Biochemist: Which surface does this 63-residue minibinder cover on its target, an Acinetobacter protein containing the central domain of the DNA polymerase III beta sliding clamp?

The target sequence: MENIEIEVPMQLLDAALICVAKKDVRFYLCAIALDDGHIVSTDGYRGFACEVKGLKKDMPQIIMPSDAVRYFLKKIPPVDRSYECHLKVDFKNKKAELHFSDASESFTLIDAKYPNWQPIFPNRLVEGVNNDDYPQFNWAYLTDFQKVQKALGGSGKEGGVRLYPTGKNTAAVIGFENTNFNHAKGAVMPLRS

The starting binder: MTEKELRELARQINEKTERYRLRLRFTEDGVDMYFYDAKEDRLYEIPEPMFQLWKDFLLDLTQ

This is the structural model for those sequences.
């Protein structure tokens, strides 16, 4: 494969960085992958995947160290991160460069095979069920329940919440795990569909 | 991967390495999998749907 240049939305890089592994014996997960026409990241518990316009599905995998991407984005004023950056890839030498305007970051690609990530995203469409039948929620309301759990004496790292959707027009119930208050509960109305 | 293949994978890793241990617990609902790295003193839970993120790495340890 010769040298290539790919346009990548910086918002997709920002999003993917959230789901990379921070420290893992599987060093290729401390990275953002371009694979099968998608930008992908996972830490083995959660993941992010999105199609990238213009990225061919038969292209060799591109595995970018997360630190390199993070260093690049730090050079970009937040107001400019809604634009695309350019990724230059030299497959032969396993080198790449991200650039936007006057900012650039050169790095070595991770020389490994990114795992088969597609199965970690189950098909959410069940036969006879429409996408519109699933409730939507305001993310800020959902994330506030982590703060509630913490206030109740739970740990964000070791504590969990249970989400019990009850329909697209009725409140979901929130249960709190590993807190000082076994009977505490939350509720959140879905967004109107 | 079958239960037999998973048990053999764990057996090989646990015999061939001092650093790594793969622990399996088969239940009625599936398998609980844990990977331990003794050098880093770190335990990873491997959710069954996430096993594909581990498969090639684990197979390489048996060689």
């Amino acid at each position: 494969m010769e040298n290539i240049e790919i346009e990548v939305p910086m918002q997709l890089l920002d999003a993917a960085l959230i789901c990379v592994a921070k420290k893992d014996v599987r060093f290729y997960l401390c990275a953002i992958a371009l694979d099968d026409g998608h930008i992908v990241s996972t830490d083995g518990y959660r993941g992010f995947a999105c199609e990238v316009k213009g990225l061919k599905k038969d292209m060799p995998q591109i595995i970018m160290p997360s630190d390199a991407v993070r260093y690049f984005l730090k050079k970009i004023p937040p107001v400019d991160r809604s634009y695309e950056c350019h990724l230059k890839v030299d497959f032969k030498n396993k080198k790449a460069e991200l650039h936007f305007s006057d900012a650039s970051e050169s790095f070595t690609l991770i020389d490994a095979k990114y795992p088969n990530w597609q199965p970690i995203f189950p098909n959410r469409l069940v036969e006879g069920v429409n996408n519109d039948d699933y409730p939507q929620f305001n993310w800020a309301y959902l994330t506030d329940f982590q703060k509630v759990q913490k206030a109740l004496g739970g740990s964000g790292k070791e504590g969990g919440v249970r989400l019990y959707p009850t329909g697209k027009n009725t409140a979901a119930v929130i249960g709190f795990e590993n807190t000082n208050f076994n009977h505490a509960k939350g509720a959140v109305m879905p967004l109107r569909s | 991967m079958t239960e037999k293949e998973l048990r053999e994978l764990a057996r090989q890793i646990n015999e061939k390495t001092e650093r790594y241990r793969l622990r399996l617990r088969f239940t009625e609902d599936g398998v609980d999998m844990y990977f331990y790295d003794a050098k880093e003193d770190r335990l990873y839970e491997i959710p069954e749907p996430m096993f594909q993120l581990w498969k090639d790495f684990l197979l390489d340890l048996t060689q």

Structural biologist: It covers the target's loop from Lys23 to Arg26, a patch around Gly44 and Tyr45, and the stretch from Lys113 to Ile120, mainly using its third strand, its second helix and the loop between them. All the structures and outcomes here are computed predictions, plausible but unconfirmed by measurement.

Biochemist: Call the best design so far the template. In the binder's second helix, Gln52 only grazes the target's Pro115, Asn116 and Pro119. What does the swap Q52S do?

Structural biologist: The variant is predicted to bind far better and becomes the template. Ser52 hydrogen-bonds to the backbone of the target's Asn116 and rests against that residue and Pro119. The binder's Glu45 also gains a salt bridge to the target's Arg192. A short side chain probably lets the helix settle in while placing its hydroxyl beside the target's backbone.

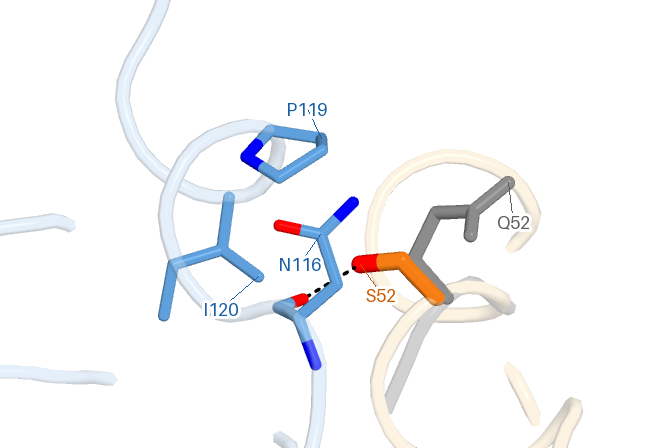
Q52S, with the old binder overlaid on the new pose, shows the old side chain in gray, the new in orange and the target's Asn116, Pro119 and Ile120 in blue. Throughout, dashed lines are the polar contacts of just the one model drawn; the text follows the consensus of the predictions, so the two can differ.

Biochemist: Met50, in the binder's loop before that helix, touches the target's Gly44, Tyr45, Ile120 and Met189. How does M50L fare?

Structural biologist: It comes out far behind in the prediction. Leucine reaches only Ile120, and the binder's Asp32 and Glu45 lose their salt bridges to the target's Arg192. Though hydrophobic, a shorter, branched side chain seems unable to span this patch.

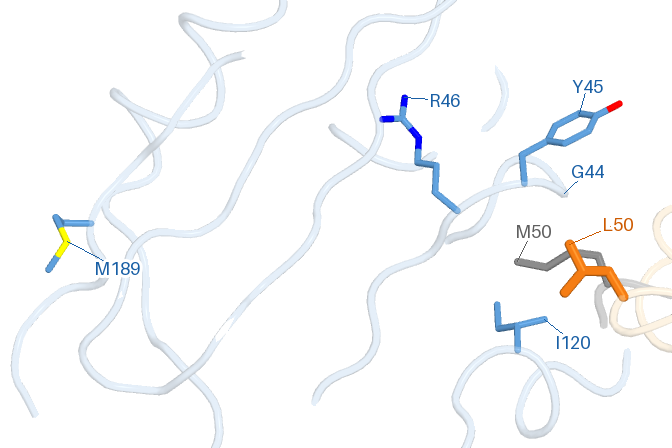
M50L is shown among the target's Gly44, Tyr45, Ile120 and Met189.

Biochemist: On the binder's third strand, Tyr44 lies against the target's Asp24 and Val25 and hydrogen-bonds to the Val25 backbone. What about Y44E?

Structural biologist: Predicted binding is much worse. Those contacts disappear, and the glutamate puts a negative charge near Asp24. Repulsion likely compounds the loss of the ring and its hydroxyl.

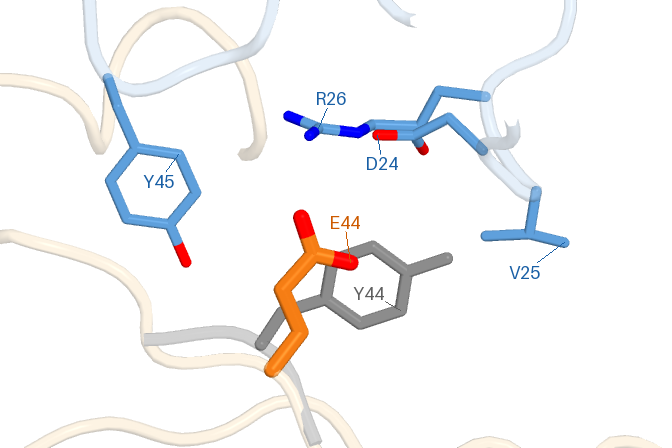
Y44E appears beside the target's Asp24, Val25 and Arg26.

Biochemist: Phe57, in the binder's second helix, leans on the target's Val25 and Arg26. What happens with F57L?

Structural biologist: This variant falls far behind the template in the prediction. Leucine keeps Arg26 but misses Val25, and the salt bridge from the binder's Glu40 to the target's Lys23 goes too. The broad ring may be needed to cover both loop residues.

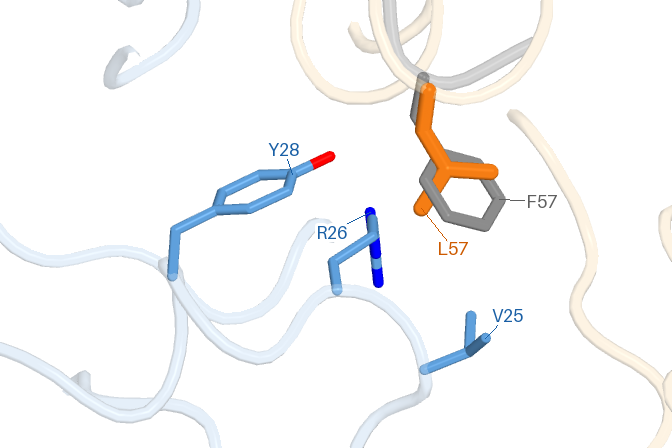
F57L is drawn with the target's Val25, Arg26 and Tyr28.

Biochemist: Back at the binder's Ser52, which meets the target's Asn116 and Pro119, how does S52E compare?

Structural biologist: It is predicted to bind worse, so serine stays. Glutamate touches Pro119 but loses both the packing and the hydrogen bond at Asn116. Like the original glutamine, it is probably too long to make that close backbone contact.

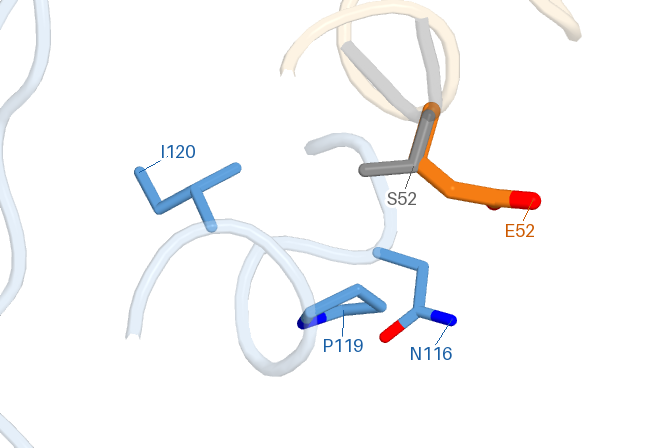
S52E sits alongside the target's Asn116, Pro119 and Ile120.

Biochemist: A turn along the same helix, Asp56 forms a salt bridge with the target's Lys113. What does D56W give?

Structural biologist: A variant that comes out far behind in the prediction. Tryptophan lies against the target's Lys113, Tyr114 and Pro115, but the charge pair is gone, as is the one between the binder's Asp32 and the target's Arg192. The added surface apparently cannot replace the negative charge.

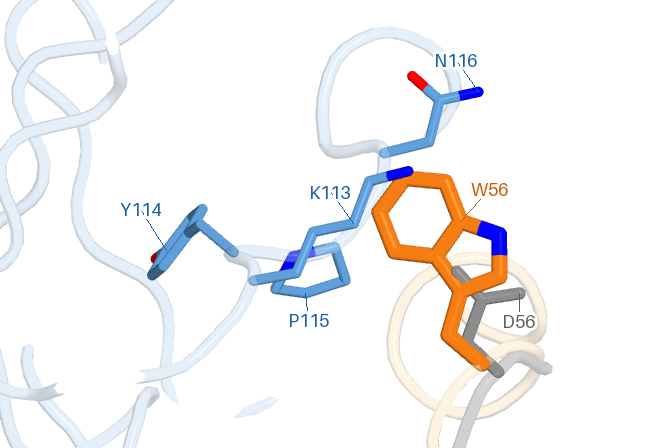
D56W is shown near the target's Lys113, Tyr114 and Pro115.

Biochemist: The binder's Leu53, also in that helix, nestles among the target's Thr42, Pro115, Trp117 and Ile120. And L53K?

Structural biologist: It is predicted to bind far worse. The binder cannot be placed reliably, so I can't describe new contacts. Presumably it costs too much to bury a charge in this largely nonpolar pocket.

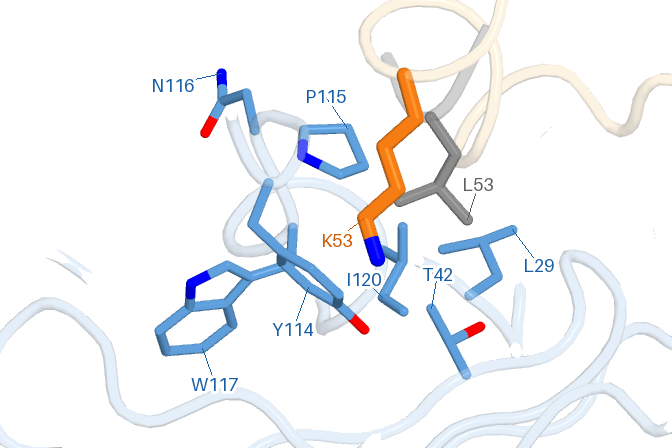
L53K, overlaid on the template's pose, is shown with the target's Thr42, Pro115, Trp117 and Ile120.

Biochemist: In the binder's loop, Pro49 touches the target's Met189. How does P49F do?

Structural biologist: The prediction puts it far behind. Phenylalanine keeps Met189 and adds the target's Asn169 and Thr170. However, the binder's Glu45 loses its backbone hydrogen bond to the target's Tyr45 and its salt bridge to Arg192, and the binder's Pro47 comes off Tyr45. The bulky ring may lever the neighboring segment away.

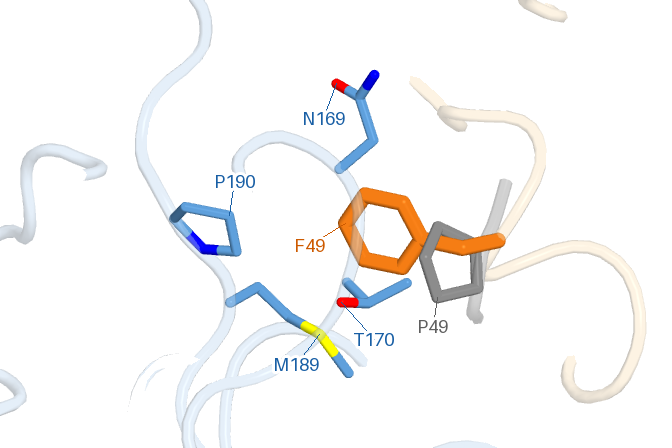
P49F appears with the target's Asn169, Thr170 and Met189.

Biochemist: And if that same proline, resting on Met189, is swapped for glycine, P49G?

Structural biologist: That comes out ahead in the prediction, so the template now carries Q52S and P49G. Gly49 makes a backbone-to-backbone hydrogen bond with the target's Asn169. The binder's Asp29 gains a salt bridge to the target's Lys168, and its Glu45 settles against the target's Tyr45. Glycine has the amide hydrogen that proline lacks and takes little room, which probably allows a closer approach.

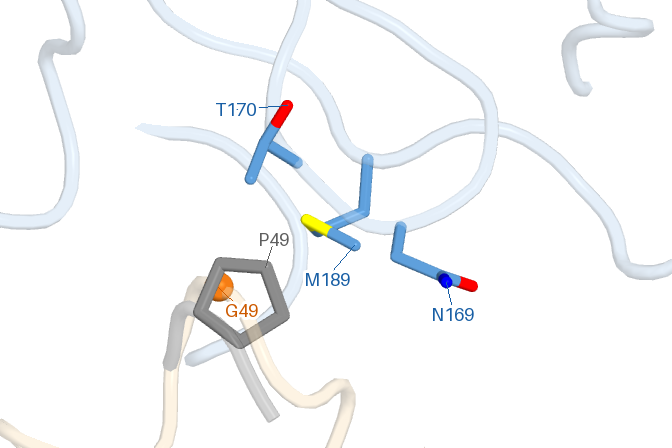
P49G is drawn beside the target's Asn169, Thr170 and Met189.

Biochemist: In this template, Asp56 still pairs with the target's Lys113. What does D56W do here?

Structural biologist: It is predicted to bind worse here too. Tryptophan now touches only Lys113, with no salt bridge. A setback on both templates strengthens the inference that the charge pair matters.

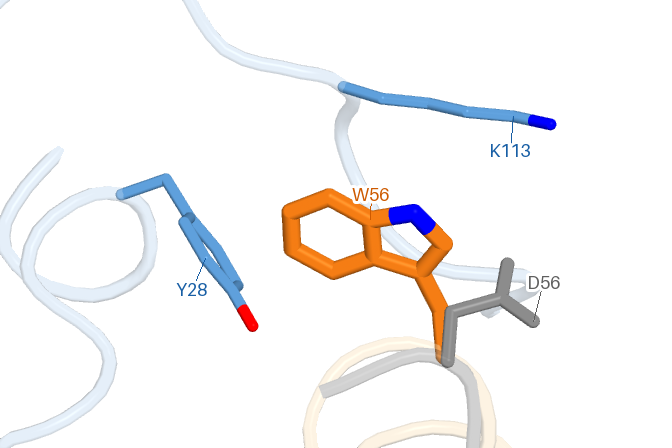
D56W is shown with the target's Tyr28 and Lys113.

Biochemist: The binder's Met50 still spans the target's Gly44, Tyr45, Ile120 and Met189. What about M50T?

Structural biologist: It trails by a wide margin in the prediction. Threonine retains only Met189, and the binder loses its Asp29 salt bridge and Gly49 hydrogen bond. It is probably too short and polar to fill the site and hold the loop in place.

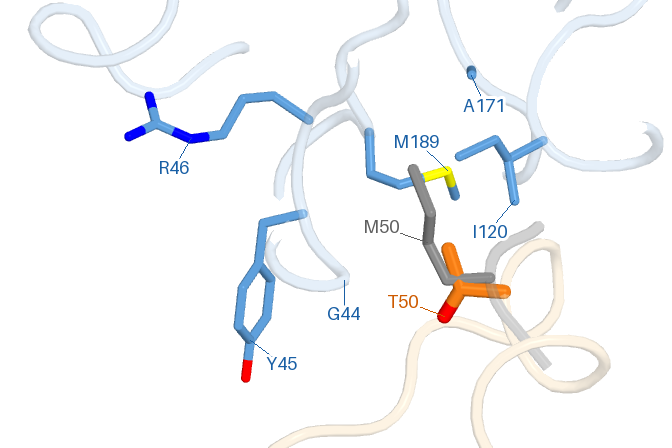
M50T is pictured among the target's Gly44, Tyr45, Ile120 and Met189.

Biochemist: Suppose the binder's Asp56, the partner of the target's Lys113, takes the swap D56E?

Structural biologist: Predicted binding is about the same, and the template keeps aspartate. Glutamate preserves the salt bridge and also lies against the lysine. Taken with the tryptophan variants, this suggests that charge counts for more than exact length.

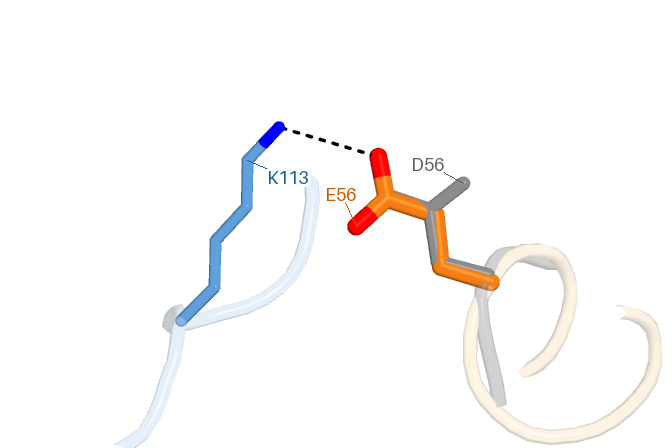
D56E appears next to the target's Lys113.

Biochemist: Pro47, in the loop after the binder's third strand, contacts the target's Tyr45 and Met189. How does P47I turn out?

Structural biologist: It is predicted to bind much worse. Isoleucine touches the same residues, so its own contacts don't explain the drop. Nearby, the binder's Gly49 loses its hydrogen bond and its Glu45 no longer presses against Tyr45, which suggests that proline's rigidity helps shape the loop.

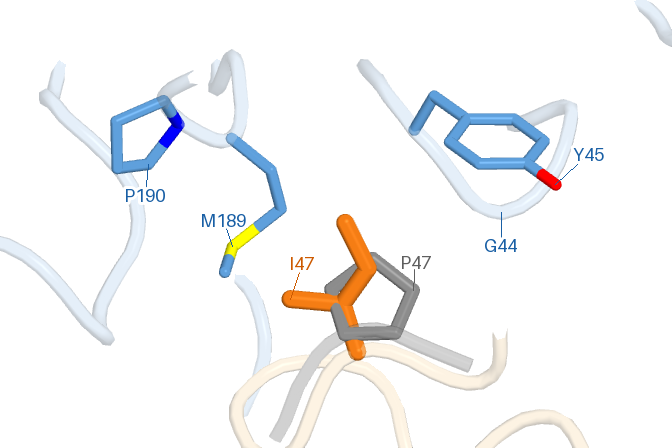
P47I is drawn with the target's Gly44, Tyr45, Met189 and Pro190.

Biochemist: On the binder's first strand, Tyr20 touches the target's Val25. What is the effect of Y20F?

Structural biologist: The two come out roughly level in the prediction, and tyrosine stays. Phenylalanine still meets Val25, so the hydroxyl seems to add little.

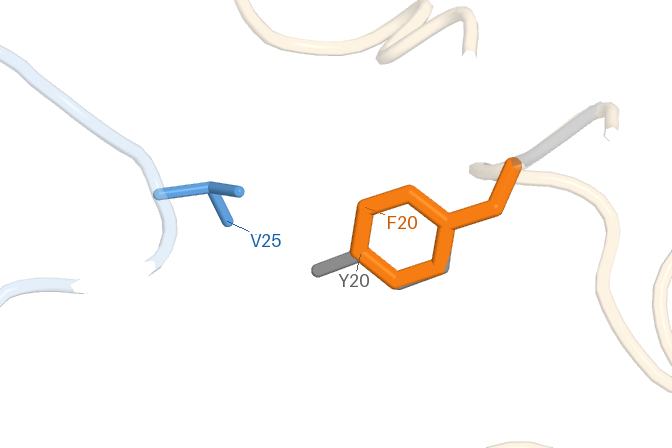
Y20F is shown by the target's Val25, with the old binder overlaid on the new pose.

Biochemist: What about M50K, at the binder's methionine that rests on the target's Gly44, Tyr45, Ile120 and Met189?

Structural biologist: That variant lands far behind in the prediction, with no dependable placement on the target. Lysine is long and unbranched like methionine, but its charge probably suits this patch poorly. Together with leucine and threonine, it points to a need for both reach and nonpolar character.

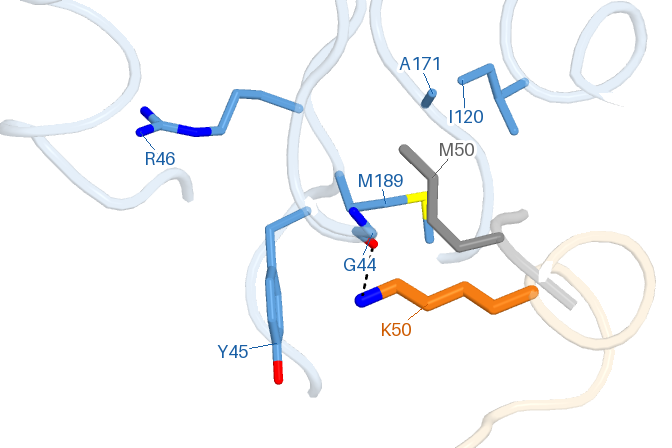
M50K appears among the target's Gly44, Tyr45, Arg46, Ile120 and Met189.

Biochemist: And F57I, where the binder's ring covers the target's Val25 and Arg26?

Structural biologist: It is predicted to bind far worse, and the arrangement is too uncertain to read contacts from. As with leucine, a smaller aliphatic group seems a poor substitute for the ring. Isoleucine's branching next to the backbone may also suit the helix less well.

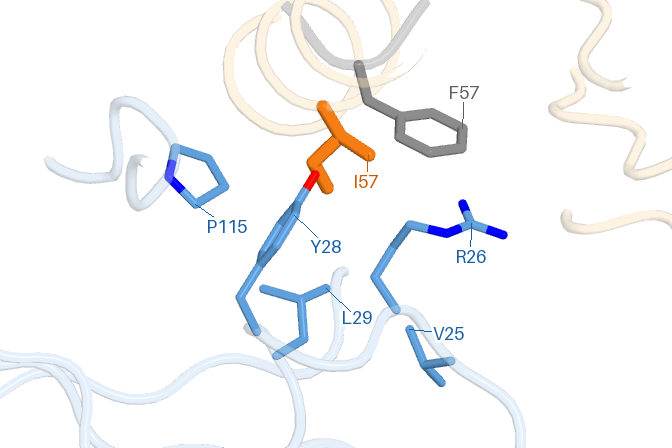
F57I is pictured with the target's Val25, Arg26 and Tyr28.

Biochemist: The binder's Gly49 hydrogen-bonds to the backbone of the target's Asn169. What does G49I do?

Structural biologist: It comes out behind in the prediction. Isoleucine reaches the target's Ile120, Pro122 and Ala171, but the hydrogen bond is lost, along with the binder's Asp29 salt bridge. As with phenylalanine here, bulk seems to gain contacts at the expense of the loop's fit.

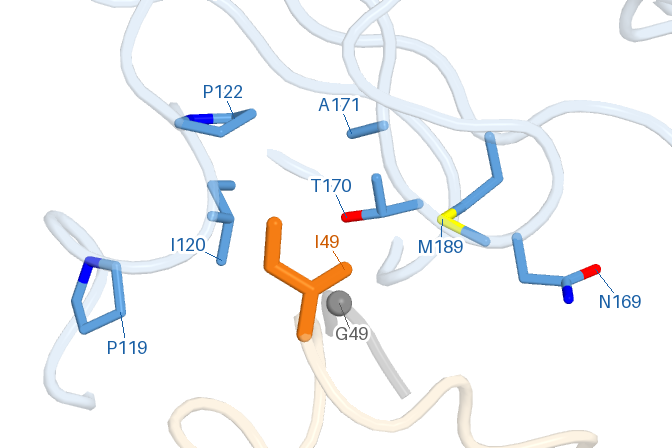
G49I is shown near the target's Ile120, Pro122, Asn169 and Ala171.

Biochemist: Which design stands best overall?

Structural biologist: The one carrying Q52S and P49G. It is predicted to bind far better than the start, and its interface is modelled with confidence.

Its sequence: MTEKELRELARQINEKTERYRLRLRFTEDGVDMYFYDAKEDRLYEIPEGMFSLWKDFLLDLTQ

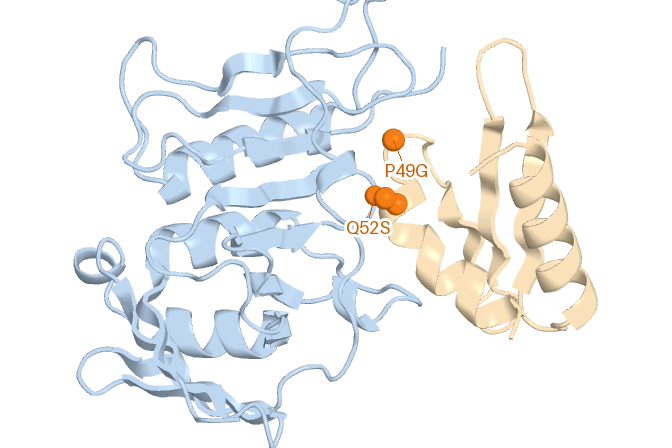
The whole final complex shows the target in pale blue and the binder in pale orange, with Q52S and P49G marked by orange spheres.

Biochemist: So what does this target want from a binder?

Structural biologist: The predictions favor a nonpolar center, with the binder's long, unbranched Met50 reaching across the target's Tyr45, Ile120 and Met189, and its Leu53 seated by the target's Pro115 and Trp117. Against the target's loop around Val25, they favor the binder's aromatic Tyr44 and Phe57, while either tyrosine or phenylalanine serves at position 20. Position 56 does best with an acid of either length facing the target's Lys113.

Where the binder approaches the target's backbone, small residues are favored: Gly49 at the target's Asn169 and Ser52 at its Asn116, with the binder's Pro47 likely shaping the loop. The predictions argue against a positive charge at 50 or 53, an acid at 44, shorter branched side chains at 50 or 57, and bulk at 49 or 52, even where a larger side chain touches more of the target.